Interviewer: The starting design is a 65-residue helical minibinder, and its target is a putative lipoprotein from Vibrio, or possibly one domain of it.

Starting binder: LNYDLSPESRKEAEKFFKKNPELLEEIESLKSDKELLKFLRKYAKTLKERPALADLYFAIQRARN

Target: MSNLHTGESIETRYFNGKNYVRSELKRLNYLCRDFRRDEVHAMDKVLFDQLCQIQQLLGTQAEVHIVSGYRSPATNKQLRKKSKGVAKKSYHMSGQAIDFRLDGVSLKKIREAAISLQVGGVGYYPKSQFIHIDTGPVRQWVGA

Co-folded model of the target and the binder:
Amino acid sequence: MSNLHTGESIETRYFNGKNYVRSELKRLNYLCRDFRRDEVHAMDKVLFDQLCQIQQLLGTQAEVHIVSGYRSPATNKQLRKKSKGVAKKSYHMSGQAIDFRLDGVSLKKIREAAISLQVGGVGYYPKSQFIHIDTGPVRQWVGA
Amino acid sequence: LNYDLSPESRKEAEKFFKKNPELLEEIESLKSDKELLKFLRKYAKTLKERPALADLYFAIQRARN
């Protein structure tokens, strides 16, 4: 898993088949931190489960490239000034959303896999080239 | 830099390329996320530089479509 804004990468097994590994989840939280403010927030571990399930559905081991993870309230407000596509109360602000792509995998395939899980929101951003997943209500949309 | 960048990203990117004018052609030539990651790891050493350069890469890719 790599963060495209920080250039940082980790390889982790945060779930050992029975239990979540807290030290590995902490590494994931750091990787997904608000890179603009260097602020760490606990990510919803279900997000990482969704990522793994998407990879399994697609039969791929393609690396997850994170575009955006946690957004502090300050960062989210700043982004809203520049774009109407940024929600005032984003799931990114509670560590419940990730914007990502899979290396070498089409966004349409990722979107279809994510929607099929029926476990949260799925946003398709073809111009910005990422998929949004969250742990909110099951829903889907197309953004910019 | 004629790409769609935030003022903060533009300022940091311009600062970076003033010091490293030869790398502007290189970042414009990047075609993949793996190439971006390699570029950042090799040339951008600060947390402020990396996000600005990543935003520039994303803007370049959008402009190609």

How does the binder sit?

Designer: It has no reliably predicted position on the target. All structures and effects on binding discussed here are computed rather than measured.

Interviewer: With that as the reference, what does Gln61→Glu do in the binder's helix 4?

Designer: Gln61 has no assignable partner, and the change is disfavored by the calculation. It adds a negative charge with little difference in size, but the binder still has no dependable pose, so contacts cannot explain the result.

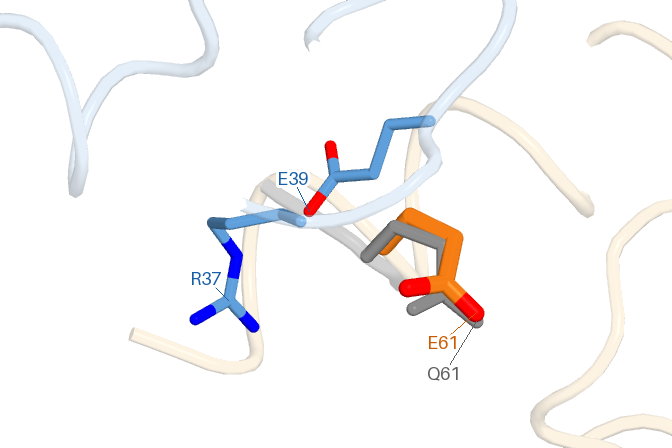
Gln61→Glu with target Arg37 and Glu39, the old binder laid onto the new pose (old side chain gray, new orange, target residues blue). The close-ups each come from a single predicted structure, whose polar contacts are dashed; the text follows the consensus of the predictions, so the two can differ.

Interviewer: What about Glu8→Phe + Leu40→Ala + Phe58→Ser, in helices 1, 3 and 4?

Designer: The old residues have no defined contacts either. This design is disfavored and remains unplaced. Shrinking Leu40 and Phe58 removes hydrophobic surface, which might matter, but the changes cannot be judged separately.

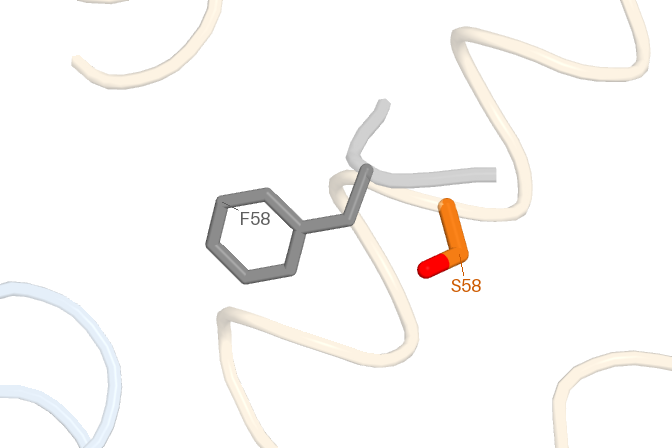
Phe58→Ser, the old binder laid onto the new pose, with no target residue near enough to draw.

Interviewer: And Leu37→Ala + Leu47→Phe + Phe58→Leu?

Designer: Leu37 is in helix 3 and the others in helix 4, all without known partners. The calculation disfavors the combination. Redistributing hydrophobic bulk this way yields no trustworthy pose to interpret.

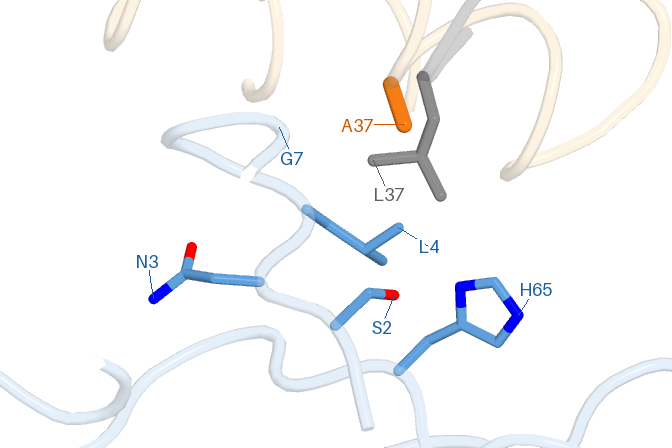
Leu37→Ala with target Ser2, Asn3, Leu4, Gly7 and His65.

Interviewer: How does Glu26→Ala + Arg41→Lys + Phe58→Leu fare?

Designer: These sit in helices 2, 3 and 4, again with no contacts to assign. The design is disfavored, and its placement is too uncertain to say why. The starting sequence stays the reference.

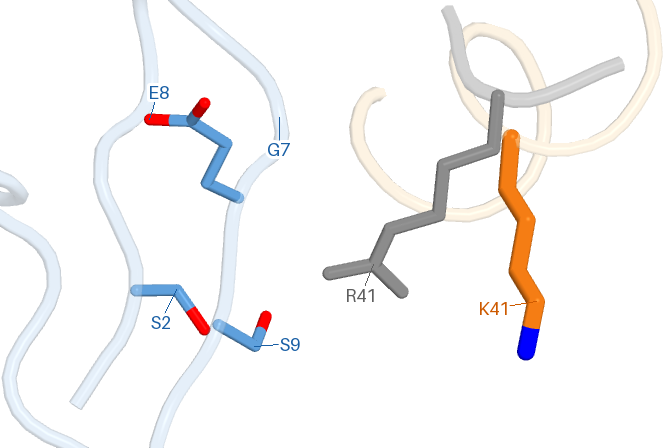
Arg41→Lys with target Ser2, Gly7, Glu8 and Ser9.

Interviewer: What happens with Pro51→Tyr in helix 4?

Designer: Pro51 has no established partner. The change is favored by the calculation and becomes the reference. The binder now has a defined pose, with Tyr51 resting against target His5, Phe35 and Arg36, and its backbone hydrogen-bonding to that of His5.

An aromatic ring plausibly suits this loop patch, since it can pack against other rings and arginine's flat end group. Replacing proline also restores a backbone NH and relaxes the local geometry, which may help.

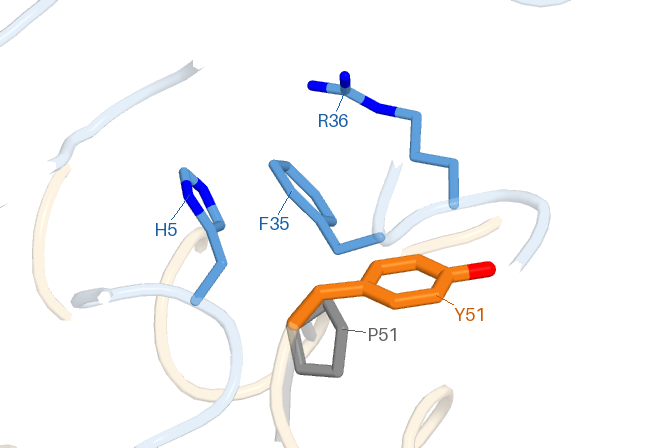
Pro51→Tyr with target His5, Phe35 and Arg36.

Interviewer: From there, what about Lys34→Ala + Leu40→Glu + Arg62→Lys?

Designer: On helix 3, Lys34 forms a salt bridge with target Asp103, and Leu40 grazes target Leu4, His5 and Gly7. On helix 4, Arg62 lies against target Lys127. The design is strongly disfavored, and its pose becomes uncertain. Deleting the bridging charge and putting an acid in a hydrophobic position could both contribute.

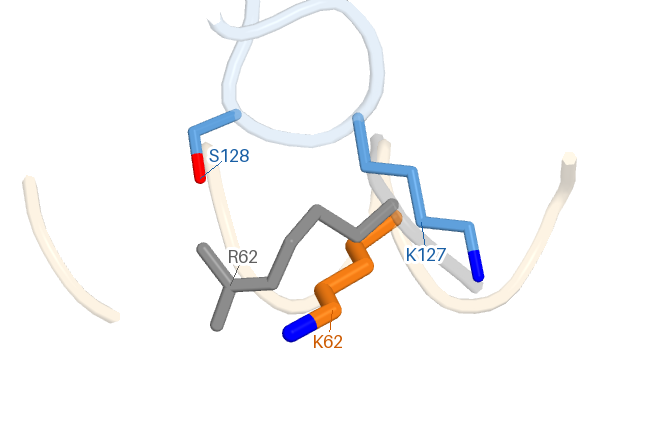
Arg62→Lys with target Lys127 and Ser128, the variant laid onto the earlier design's pose.

Interviewer: And Lys34→Glu + Leu40→Glu + Arg62→Gly?

Designer: The same contacts are at stake, and the calculation strongly disfavors this version too. No reliable pose remains. Glu34 might repel target Asp103, and glycine might loosen helix 4. Leu40→Glu is common to both designs, but neither isolates it.

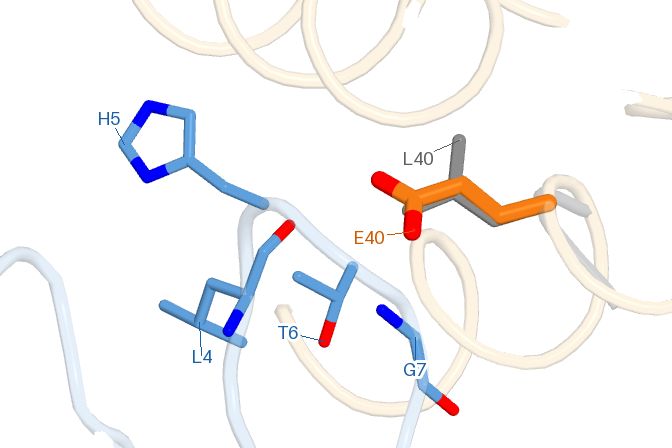
Leu40→Glu with target Leu4, His5, Thr6 and Gly7, the variant laid onto the earlier design's pose.

Interviewer: What comes of Glu22→Lys + Ala54→Ile + Asp55→Phe?

Designer: Glu22, in helix 2, has no lasting target contact. In helix 4, Ala54 sits against target His5 and Asp55 hydrogen-bonds to it. This set is heavily disfavored, leaving the binder without a clear position. Larger side chains may crowd the histidine, and phenylalanine cannot replace aspartate's side-chain hydrogen bonding.

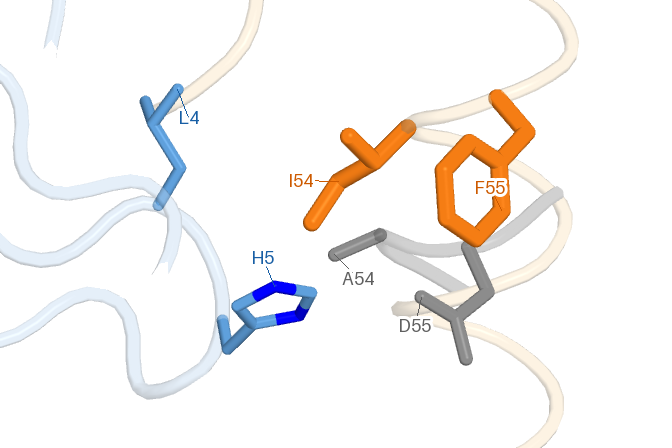
Ala54→Ile + Asp55→Phe with target Leu4 and His5.

Interviewer: What does Leu36→Gln do in helix 3?

Designer: Leu36 only brushes target Leu4. The change is disfavored. Glutamine keeps that faint touch, so the contacts offer no explanation; perhaps leucine better supports the binder's own fold.

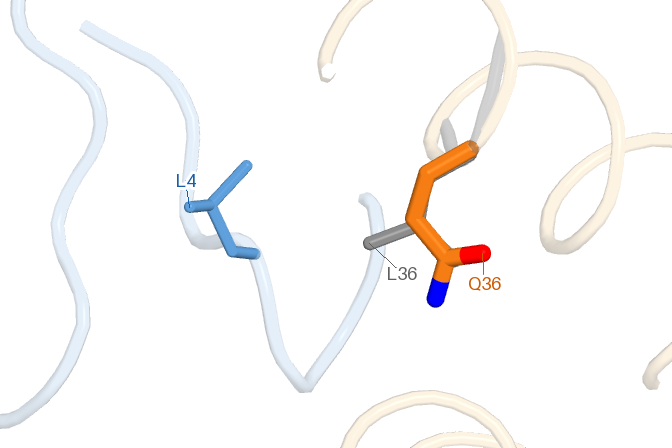
Leu36→Gln with target Leu4.

Interviewer: How about Ser6→Gln + Leu37→Gln + Leu47→Tyr?

Designer: Ser6, in a binder loop, skims target Lys82. Leu37 nestles against target Ser2, Leu4 and Gly7, and Leu47 against target Thr6, Phe35 and Asp38. The calculation disfavors this by a wide margin and cannot place the binder confidently. Added polarity at 37 or bulk at 47 could spoil that packing.

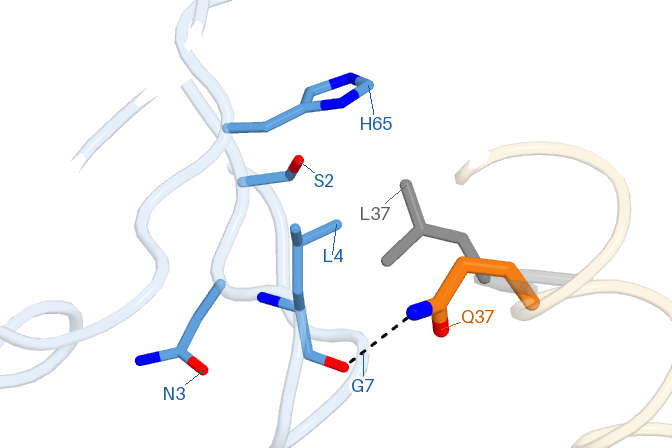
Leu37→Gln with target Ser2, Asn3, Leu4, Gly7 and His65.

Interviewer: And Leu40→His alone?

Designer: Leu40 lightly touches target Leu4, His5 and Gly7. Histidine is disfavored here. It hydrogen-bonds to the backbone of target Leu4 and packs against Gly7, while binder Leu36, Phe58 and Arg62 gain packing with target Leu4, Val67 and Ser128, respectively.

However, binder Arg41 loses its hydrogen bonds to target Ser9 and the Gly7 backbone. That loss may outweigh the gains, so a new contact has to be judged alongside what happens to its neighbors.

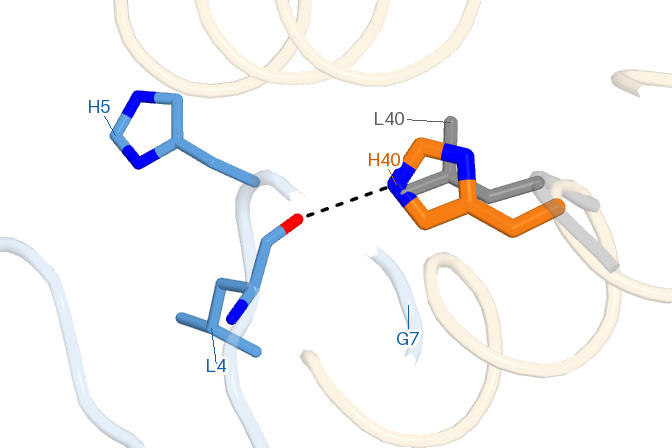
Leu40→His with target Leu4, His5 and Gly7.

Interviewer: What about Asn65→Gln, at the binder's C-terminus?

Designer: Asn65 makes no persistent contact with the target. The change is strongly favored by the calculation and joins Tyr51 in the reference. Gln65 lies against target Lys127 and hydrogen-bonds to its backbone. Glutamine carries the same amide on a side chain one methylene longer, probably enough to reach that target loop.

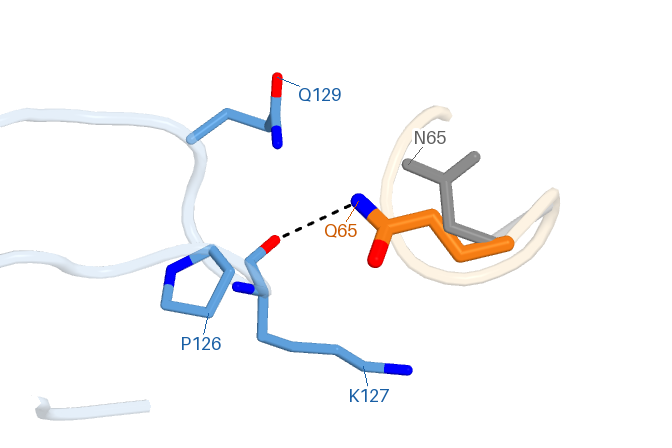
Asn65→Gln with target Pro126, Lys127 and Gln129.

Interviewer: How does Arg41→His + Leu47→Ser + Phe58→Gln compare?

Designer: Arg41 hydrogen-bonds to target Ser9 and the Gly7 backbone. Leu47 meets target Thr6, Phe35 and Asp38, and Phe58 covers target Leu4 and His5. The design is sharply disfavored, with no dependable pose. Histidine probably lacks arginine's reach, and the other changes give up hydrophobic packing, though their shares are unknown.

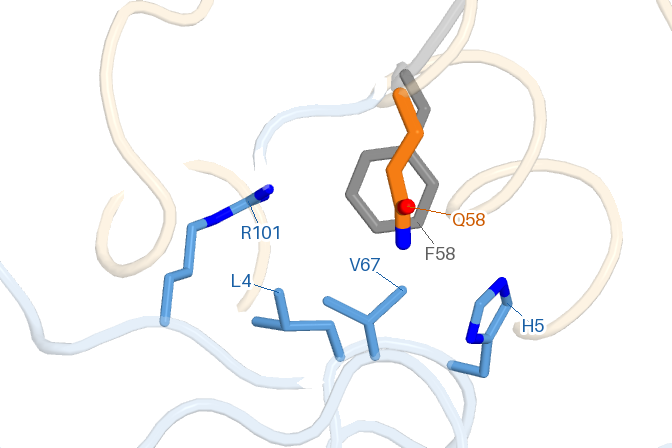
Phe58→Gln with target Leu4, His5, Val67 and Arg101.

Interviewer: What does Leu47→Phe do by itself?

Designer: Leu47 occupies that patch of target Thr6, Phe35 and Asp38. The calculation strongly disfavors the swap, and the pose is no longer reliable. Hydrophobicity alone seems insufficient, and the site may need leucine's size and branched shape. That would also fit the designs containing tyrosine or serine here.

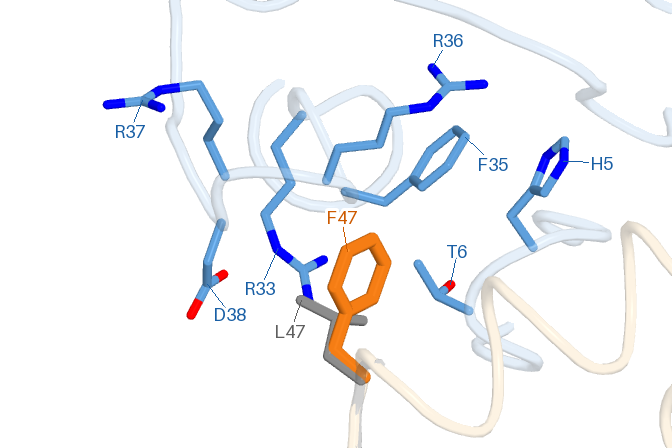
Leu47→Phe with target His5, Thr6, Phe35 and Asp38 among the residues drawn, the variant laid onto the earlier design's pose.

Interviewer: And Arg62→Lys by itself?

Designer: In this reference, Arg62 makes only glancing contact with target Lys127. The calculation is roughly indifferent, so arginine stays. Lysine packs against Lys127 but keeps a positive charge beside another, which may limit any benefit. This hints that the earlier design containing Lys62 suffered from its other changes.

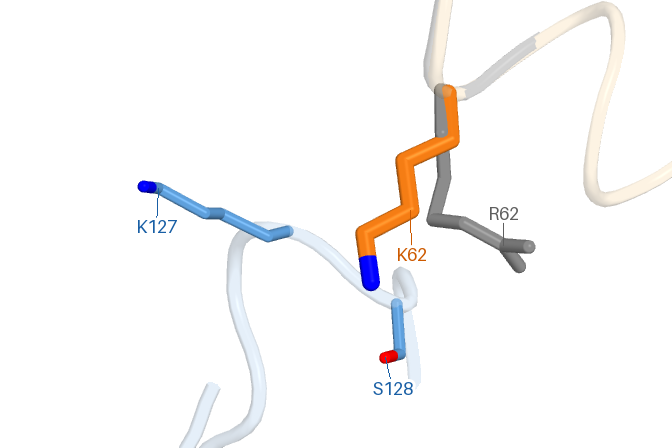
Arg62→Lys with target Lys127 and Ser128.

Interviewer: What happens with Ser29→Lys + Gln61→Glu + Arg62→Ile?

Designer: Ser29, in helix 2, and Gln61 have no steady partners, while Arg62 grazes target Lys127. The combination is favored by the calculation, and all three changes enter the reference. Glu61 forms a salt bridge with target Arg101 and leans on target Gln129. Ile62 packs against Lys127, and Lys29 makes no lasting contact.

Charge pairing may help, as may an uncharged side chain beside lysine's hydrocarbon stem, but no single change can take the credit. Gln61→Glu alone is disfavored in the starting design, so any benefit probably depends on an established pose or the accompanying changes.

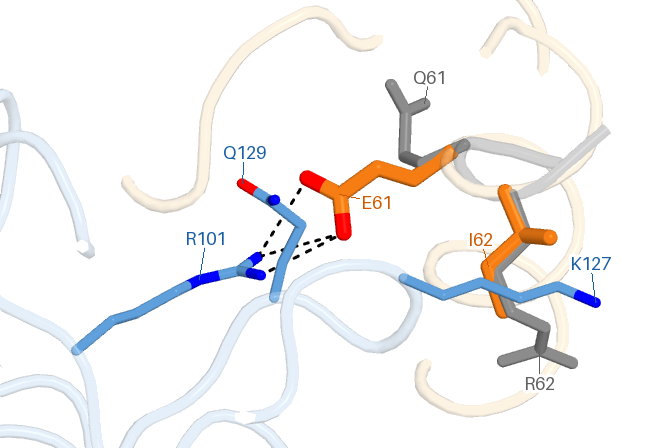
Gln61→Glu + Arg62→Ile with target Arg101, Lys127 and Gln129.

Interviewer: What about Tyr51→Lys + Ala54→Ser + Tyr57→Arg, all in helix 4?

Designer: Tyr51 engages target His5, Phe35 and Arg36, Ala54 also meets His5, and Tyr57 just reaches target Arg101. This design is strongly disfavored and has no settled placement. Losing the ring at 51 is a likely contributor, and the new positive charges might repel the target's arginines. The reference stands.

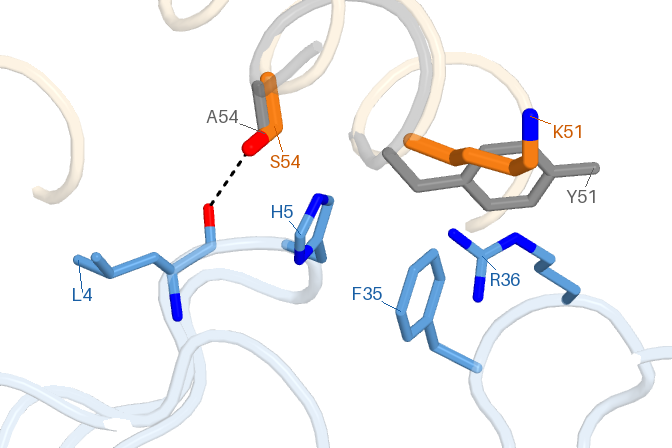
Tyr51→Lys + Ala54→Ser with target Leu4, His5, Phe35 and Arg36.

Interviewer: Which design is best overall?

Designer: The one carrying Ser29→Lys + Pro51→Tyr + Gln61→Glu + Arg62→Ile + Asn65→Gln. It is strongly favored over the start, and its interface is confidently predicted.

Its sequence is: LNYDLSPESRKEAEKFFKKNPELLEEIEKLKSDKELLKFLRKYAKTLKERYALADLYFAIEIARQ

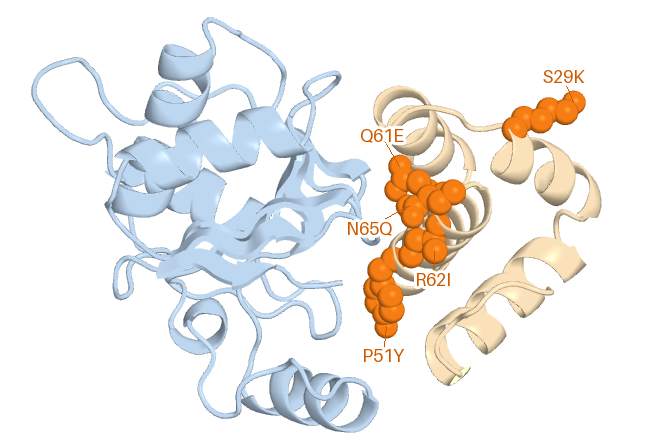
The whole final complex, target pale blue and binder pale orange, with side chains that differ from the start as orange spheres.

Interviewer: So what does this target want from a binder?

Designer: The predictions favor helices 3 and 4 gathering around the target's Leu4 to Gly7 loop. Target His5 is met by an aromatic Tyr51, a small Ala54, a hydrogen-bonding Asp55 and a hydrophobic Phe58. Binder leucines 37, 40 and 47 supply packing, while Arg41 hydrogen-bonds to target Gly7 and Ser9, and Arg50 to the backbone of target Thr6.

Around that center, they favor complementary charges, with binder Asp33 and Glu61 facing target Arg101, and binder Lys34 facing target Asp103. Beside target Lys127, position 62 tolerates some variety, and position 65 does better with glutamine's longer reach. Tyr51, Gln65 and Leu47 have the clearest support from single changes, whereas many other preferences rest on combinations or modelled contacts.

The predictions argue against an aromatic ring at 47, polar replacements for leucines 36 and 40, and new contacts that cost Arg41 its hydrogen bonds. More tentatively, they discourage bulk at 54 and 55 and removing the positive charge at 34.